# Varying a nanobody against an anti-sigma factor antagonist

The target is an anti-sigma factor antagonist from the Terrabacteria group.

Target sequence: MEITVNPVGEQAAVVQLRGRLDLLVANDVKQRLVKAVNEGFRLLVIDMSEVSFVDSSGLGALIGGLKAARLAGGDLRLAQPGAQALAMLELTTLNRVLRPFPNVTEALQASL

Starting nanobody, numbered sequentially rather than by an antibody scheme: EVQLVESGGGLVQPGGSLTLSCAASGFISSIKQVAWYRQAPGKKRELVAGIFNGTTPKYADSVKGRFTISRDNAKNSVYLQMNSLRAEDTAVYYCAAVALNRRTGTYQLYWGQGTLVTVSS

In silico complex, binder last:
């Protein structure tokens, strides 16, 4: 799993994830998301275009980041989830909380 | 190794009925959510019916009143009863489940390989 954080303006960041979002990396991903919020990024857009697999631990990491962002008065949004990730979100009904967007631009521009 | 296996697809005339079955095998345990998806040629895969919260089924608007999803936990099986079939129901139907992978201790999404339903006169 590779994690790249790209600032967008002063209060937002695009977090690119590459590889498998699973048990092996979930804690590291969560900690990096919480760190980004603590650094002042109130809006996190998770670019999932290169995420090949997600399990329940990986979803838990994203929920942890979302919780941190909302406590800071911001949000966490998903962009370009692949078919596997999108179906996992739908079946678990987590797509209501972890909002999926078709691209990063729409995720950055969406209102709360 | 975990697999979902669909069966019951085939050719049927408009107005006819089919029952699709999906059986789980391998290391699957503790199935949480189940659903049927379908994909017609040239279209994206769409949700048809699901049981997400262990109680009330949900259906796509295009199939409400005609299709019924059910599950039998004792048999680790999921069913889709399809009545009043129409030409637009022609698609490959996939079952999907979120279930515990005993090897990793995490819940994961599993897919069947699909079963073709053709509605044509």
């Amino acid at each position: 799993m590779e994690i790249t954080v790209n600032p967008v303006g002063e209060q937002a960041a695009v977090v690119q994830l590459r590889g498998r979002l699973d048990l092996l990396v979930a804690n590291d991903v969560k900690q990096r998301l919480v760190k980004a919020v603590n650094e002042g990024f109130r809006l996190l857009v998770i670019d999932m275009s290169e995420v090949s697999f997600v399990d329940s631990s990986g979803l838990g990491a994203l929920i942890g980041g979302l919780k941190a962002a909302r406590l800071a008065g911001g949000d966490l949004r998903l962009a370009q989830p692949g078919a596997q990730a999108l179906a996992m979100l739908e079946l678990t009904t987590l797509n209501r909380v972890l909002r999926p967007f078709p691209n990063v631009t729409e995720a950055l521009q969406a209102s709360l | 190794e975990v697999q979902l296996v669909e069966s019951g697809g085939g050719l049927v005339q408009p107005g006819g009925s089919l029952t699709l079955s999906c059986a789980a095998s391998g290391f699957i345990s503790s199935i949480k959510q189940v659903a049927w998806y379908r994909q017609a040629p040239g279209k994206k895969r769409e949700l048809v019916a699901g049981i997400f919260n262990g109680t009330t089924p949900k259906y796509a608007d295009s199939v409400k009143g005609r299709f019924t999803i059910s599950r039998d936990n004792a048999k680790n099986s999921v069913y889709l009863q399809m009545n009043s079939l129409r030409a637009e129901d022609t698609a490959v139907y996939y079952c999907a489940a979120v279930a515990l992978n005993r090897r990793t201790g995490t819940y994961q999404l599993y897919w069947g390989q699909g079963t073709l339903v053709t509605v044509s006169s």

All structures and outcomes here are computed rather than measured, with each effect judged by comparing predicted interfaces.

## 1. What does changing valine 98 to leucine do?

Result: The nanobody is predicted to bind far more weakly than the starting design.

Val98, in the binder's CDR3 loop, rests against target helix residues Met88 and Leu91. Leucine is also hydrophobic but one carbon larger, and it leaves no reliable binding arrangement, which suggests limited room. The start remains the working design.

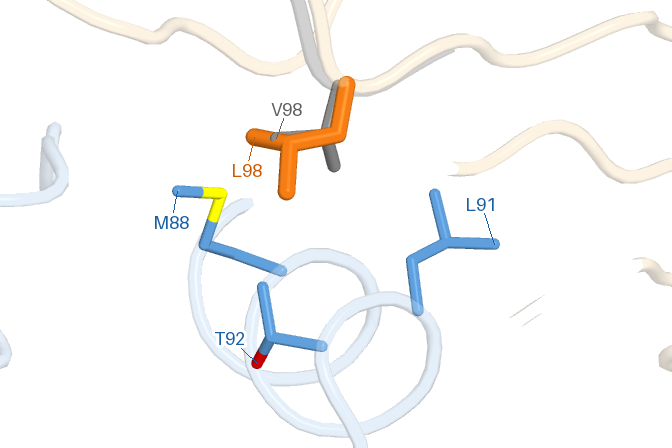
Valine 98 to leucine, overlaid on the earlier pose, with the old side chain gray, the new one orange and target Met88, Leu91 and Thr92 blue. Only one of the repeated predictions is pictured each time, with dashes for its possible hydrogen bonds; some don't hold up in repeat predictions, and the text doesn't count them.

## 2. How does glutamine 33 to serine fare?

Result: This mutation is expected to help, and it joins the working design.

In CDR1, Gln33 lies against target Leu91. Serine keeps that contact and adds a hydrogen bond to the Leu91 backbone. Its short side chain probably puts a hydroxyl at a distance that suits the bond.

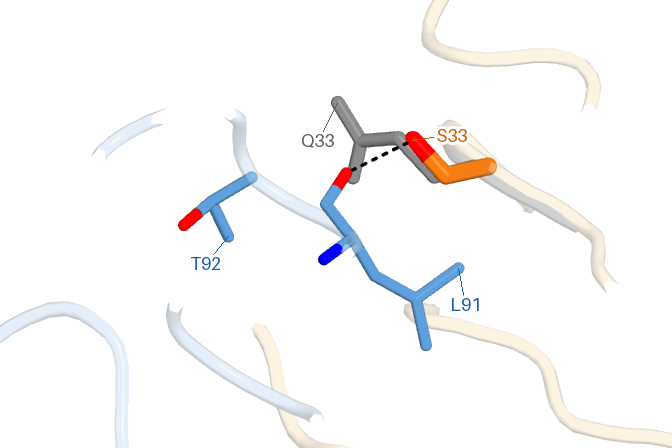
Glutamine 33 to serine, beside target Leu91 and Thr92.

## 3. What follows from threonine 106 to arginine?

Result: Predicted binding is much weaker, so threonine stays.

Thr106 in CDR3 touches target loop residues Leu23 and Asp55 and hydrogen-bonds to the aspartate. Arginine might seem a natural partner for that acid, but it loses Asp55, keeping Leu23 and bonding to target Ser57 instead. The long side chain seems to overshoot a partner that threonine reaches easily.

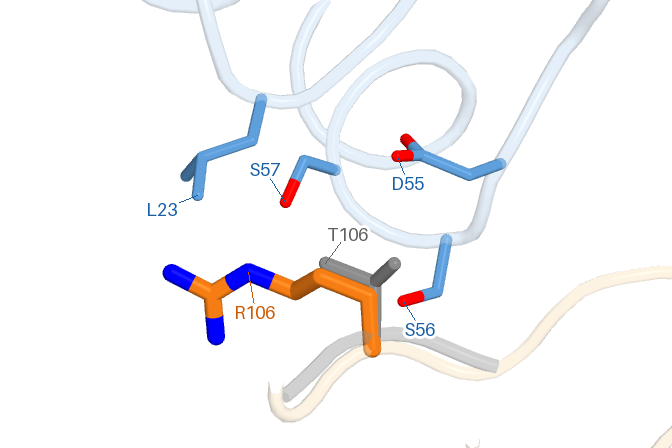
Threonine 106 to arginine, with target Leu23, Asp55, Ser56 and Ser57.

## 4. What about serine 33 to leucine?

Result: The variant is predicted to bind far more weakly than the working design.

Leucine touches target Thr92 as well as Leu91, but its side chain cannot make serine's hydrogen bond to the target backbone. The extra contact apparently does not repay the lost bond and added bulk.

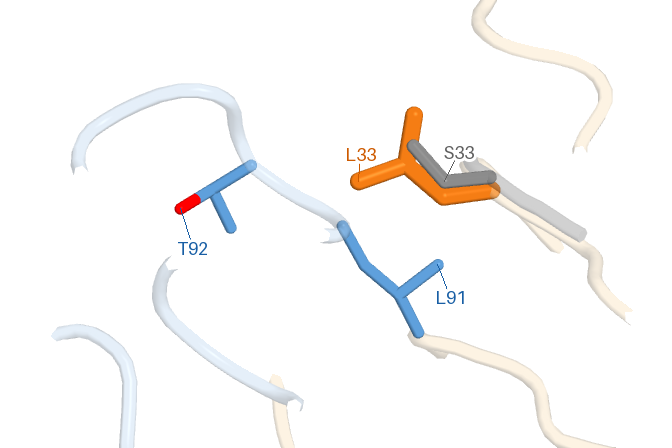
Serine 33 to leucine, next to target Leu91 and Thr92.

## 5. How does valine 98 to histidine compare?

Result: Histidine is expected to hurt badly.

Where valine meets target Met88 and Leu91, the binder now carries a larger, polar ring, and the complex cannot be modelled with confidence. Taken with the leucine trial, this points to a preference for a compact hydrophobic side chain.

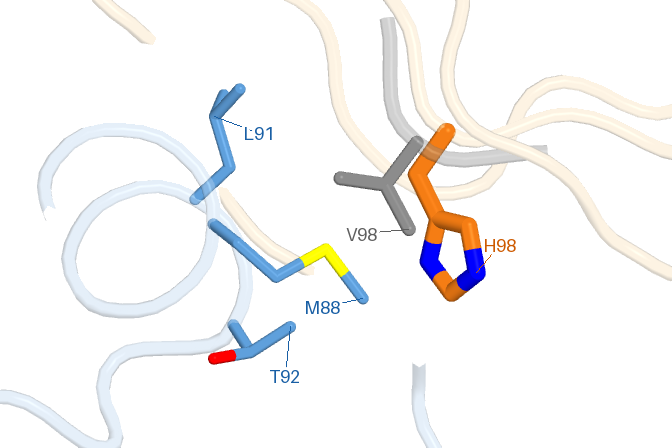
Valine 98 to histidine, overlaid on the earlier pose with target Met88, Leu91 and Thr92.

## 6. What is the effect of leucine 109 to lysine?

Result: The prediction is for much weaker binding.

Leu109 in CDR3 sits on target Gln84 and Ala87, about one helical turn apart. With lysine, the nanobody's placement becomes uncertain. A likely reason is the cost of drawing a charged group out of water onto an uncharged patch.

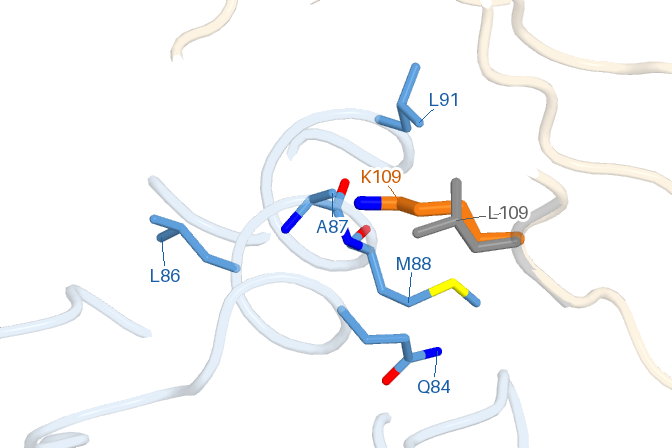
Leucine 109 to lysine, laid onto the earlier pose with target Gln84, Leu86, Ala87, Met88 and Leu91.

## 7. What happens with alanine 96 to arginine?

Result: This nanobody is predicted to bind far more weakly.

The binder's Ala96, at the base of CDR3, only grazes target Leu91. Arginine yields no dependable model of the complex. Light contact need not mean spare room, and a long, charged side chain may simply not fit here.

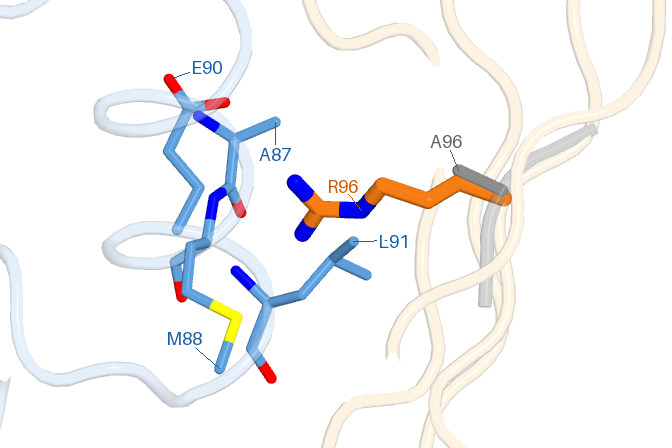
Alanine 96 to arginine, overlaid on the earlier pose with target Ala87, Met88, Glu90 and Leu91.

## 8. How does alanine 35 to phenylalanine turn out?

Result: The mutation is expected to hurt severely.

Ala35 in CDR1 is another of the binder residues touching target Leu91. Phenylalanine could suit a leucine chemically, yet no trustworthy binding geometry emerges. The ring probably crowds the space that Leu91 occupies.

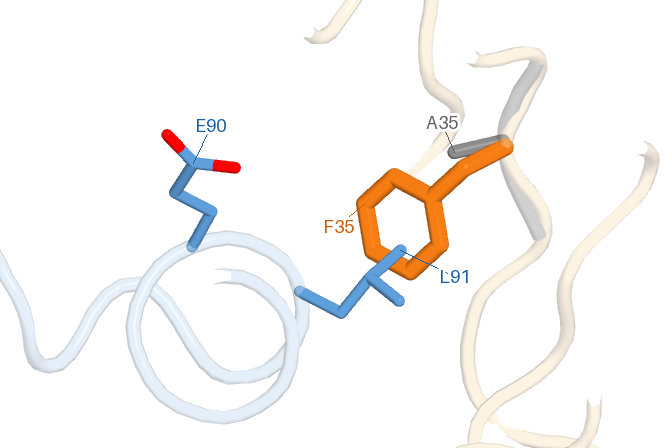
Alanine 35 to phenylalanine, superimposed on the earlier pose with target Glu90 and Leu91.

## 9. What does serine 33 to proline do?

Result: With proline, modelled binding is far weaker.

Ser33 both touches target Leu91 and bonds to its backbone. Proline has no hydrogen-bond donor and restricts the binder's backbone, so it may distort CDR1 too. The variant's position on the target is too uncertain to separate these explanations.

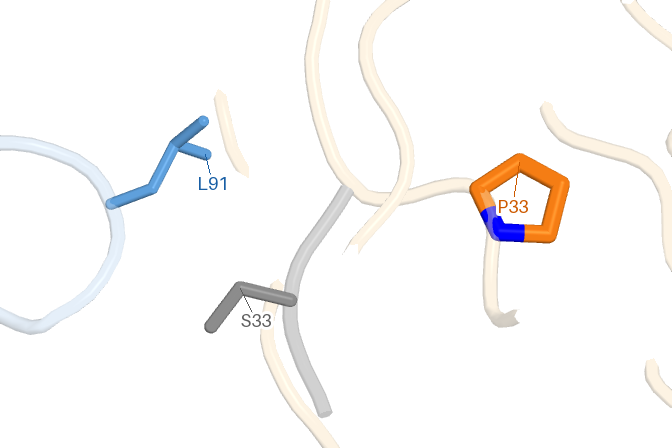
Serine 33 to proline, overlaid on the earlier pose with target Leu91.

## 10. What comes of leucine 109 to methionine?

Result: Methionine is expected to hurt a great deal, and leucine stays.

The new side chain keeps the contacts with target Gln84 and Ala87 and also reaches Met88 and Leu91. These contacts do not explain the loss. Holding flexible methionine in place may cost more than holding branched leucine.

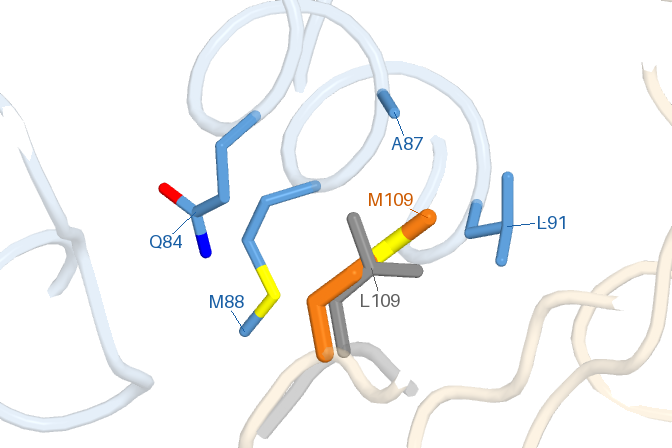
Leucine 109 to methionine, with target Gln84, Ala87, Met88 and Leu91.

## 11. How does tyrosine 107 to leucine compare?

Result: The variant is predicted to bind more tightly, and Leu107 is carried forward with Ser33.

Tyr107 in CDR3 hydrogen-bonds through its backbone to target Ser56, including a backbone-to-backbone bond. Leucine preserves this bonding and also nestles against Ser56. The gain plausibly comes from a closer fit on top of an intact backbone anchor.

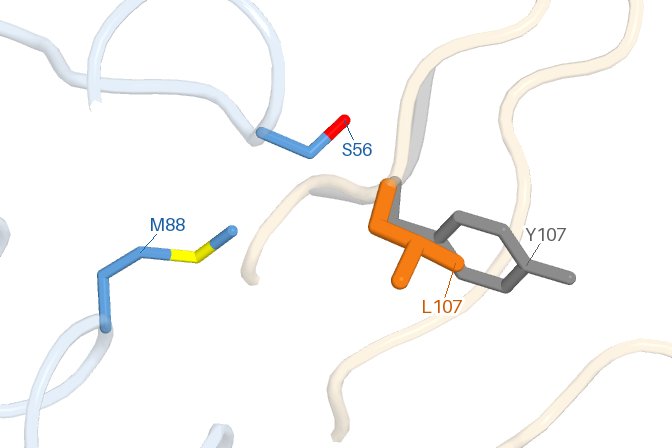
Tyrosine 107 to leucine, beside target Ser56 and Met88.

## 12. What about leucine 109 to aspartate?

Result: Binding is predicted to be much weaker than for the updated working design.

Aspartate puts a short, negative side chain where leucine covers target Gln84 and Ala87, and no convincing complex results. With both charges and methionine faring poorly, this spot seems to favor leucine's shape as well as its hydrophobicity.

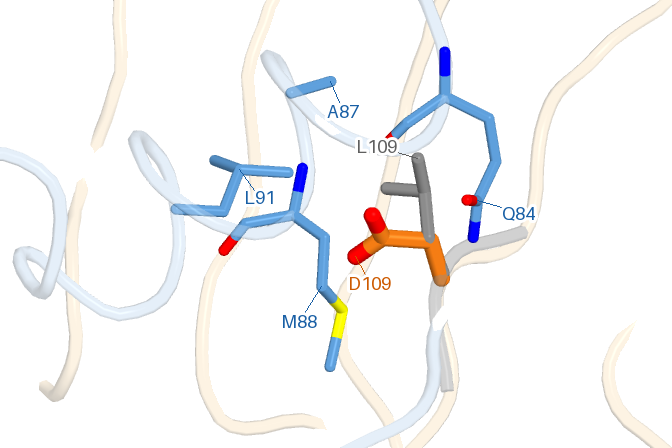
Leucine 109 to aspartate, laid onto the earlier pose with target Gln84, Ala87, Met88 and Leu91.

## 13. What follows from phenylalanine 52 to glycine?

Result: The change is expected to hurt greatly.

Phe52 in CDR2 lies against target Leu91 and Thr93, whereas glycine makes no consistent target contact. The binder's Ser33 also loses both its hydrogen bond and its packing with Leu91. The ring therefore appears to steady neighboring contacts besides making its own.

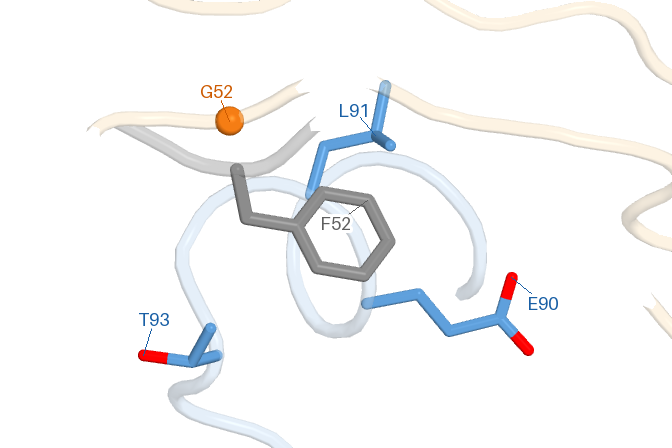
Phenylalanine 52 to glycine, with target Glu90, Leu91 and Thr93.

## 14. What is the effect of proline 57 to lysine?

Result: Tighter binding is predicted, so Lys57 enters the working design.

Neither proline nor lysine at this CDR2 position touches the target consistently, so contacts do not explain the gain. Replacing proline might let the loop settle differently, but that is conjecture.

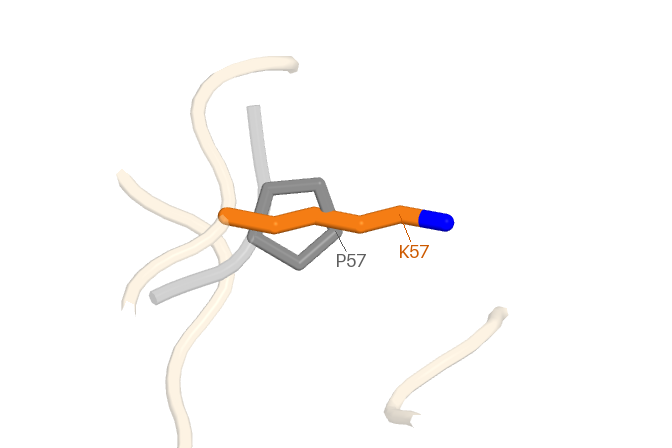
Proline 57 to lysine, with no target residue near enough to draw.

## 15. How does alanine 96 to tyrosine fare?

Result: The nanobody is predicted to bind far more weakly, and alanine is kept.

A bulky ring replaces the methyl group that just brushes target Leu91, and the binder can no longer be placed reliably. Tyrosine and arginine differ in charge but are both large, making size the likelier problem.

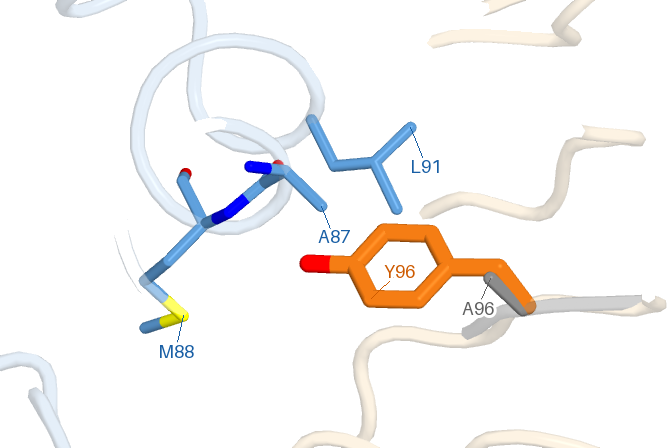
Alanine 96 to tyrosine, overlaid on the earlier pose with target Ala87, Met88 and Leu91.

## 16. What happens with glutamine 108 to leucine?

Result: The mutation is expected to hurt, so glutamine stays.

Both side chains reach target Phe53 from CDR3, and the differences appear elsewhere. The binder's Leu109 gains contact with target Met88, but its Ala35 loses target Leu91 and its Thr106 loses the hydrogen bond to target Asp55. A shift in how the nanobody sits may explain the outcome.

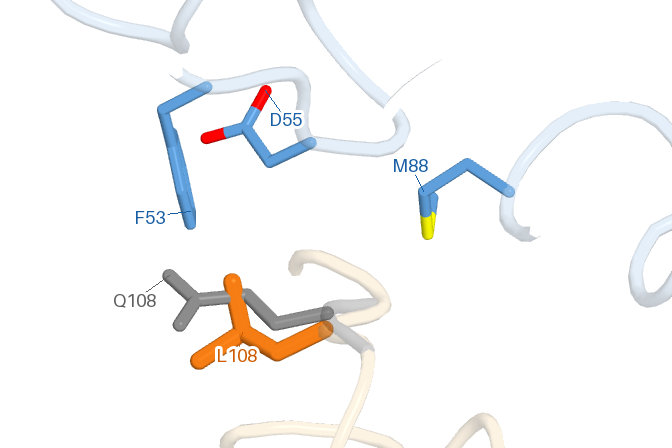
Glutamine 108 to leucine, with target Phe53, Asp55 and Met88.

## The final design

The best design combines glutamine 33 to serine, proline 57 to lysine and tyrosine 107 to leucine. It is predicted to bind far more tightly than the start, and its interface is modelled with confidence.

Final sequence: EVQLVESGGGLVQPGGSLTLSCAASGFISSIKSVAWYRQAPGKKRELVAGIFNGTTKKYADSVKGRFTISRDNAKNSVYLQMNSLRAEDTAVYYCAAVALNRRTGTLQLYWGQGTLVTVSS

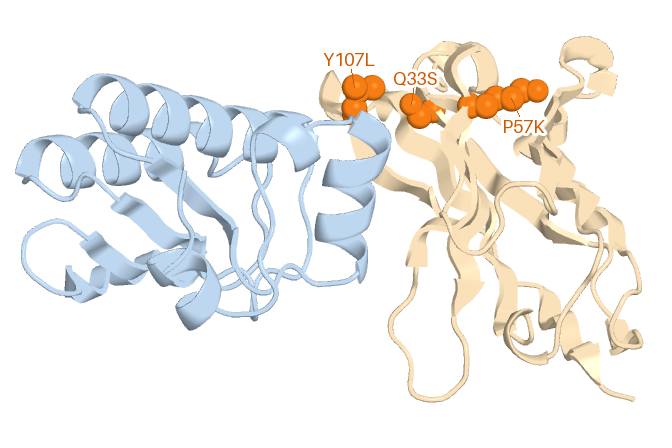
The whole final complex, with the target pale blue, the binder pale orange and the side chains that differ from the start as orange spheres.

## What this target wants from a binder

The predictions favor a close fit around target Leu91, formed by the binder's Ser33, Ala35, Tyr37, Phe52 and Val98. Among the residues tried, that means a small hydrogen-bond donor at binder position 33, alanine at 35 and nearby 96, an aromatic ring at 52 and a compact hydrophobic side chain at 98. Along the same target helix, Tyr37 hydrogen-bonds to Glu90, Leu109 covers Gln84 and Ala87, and Trp111 also meets Ala87. Neither Tyr37 nor Trp111 is varied in these trials.

At a second patch, the favored CDR3 has Thr106 bonding to target Asp55, Leu107 holding target Ser56 through backbone bonds and packing, and Gln108 against target Phe53. Away from direct contact, lysine is preferred to proline at binder position 57.

The predictions argue against crowding target Leu91, removing the ring of the binder's Phe52, replacing its Leu109 with a charged or more flexible side chain, and giving up the hydrogen bonds of its Ser33 or Thr106 for other contacts.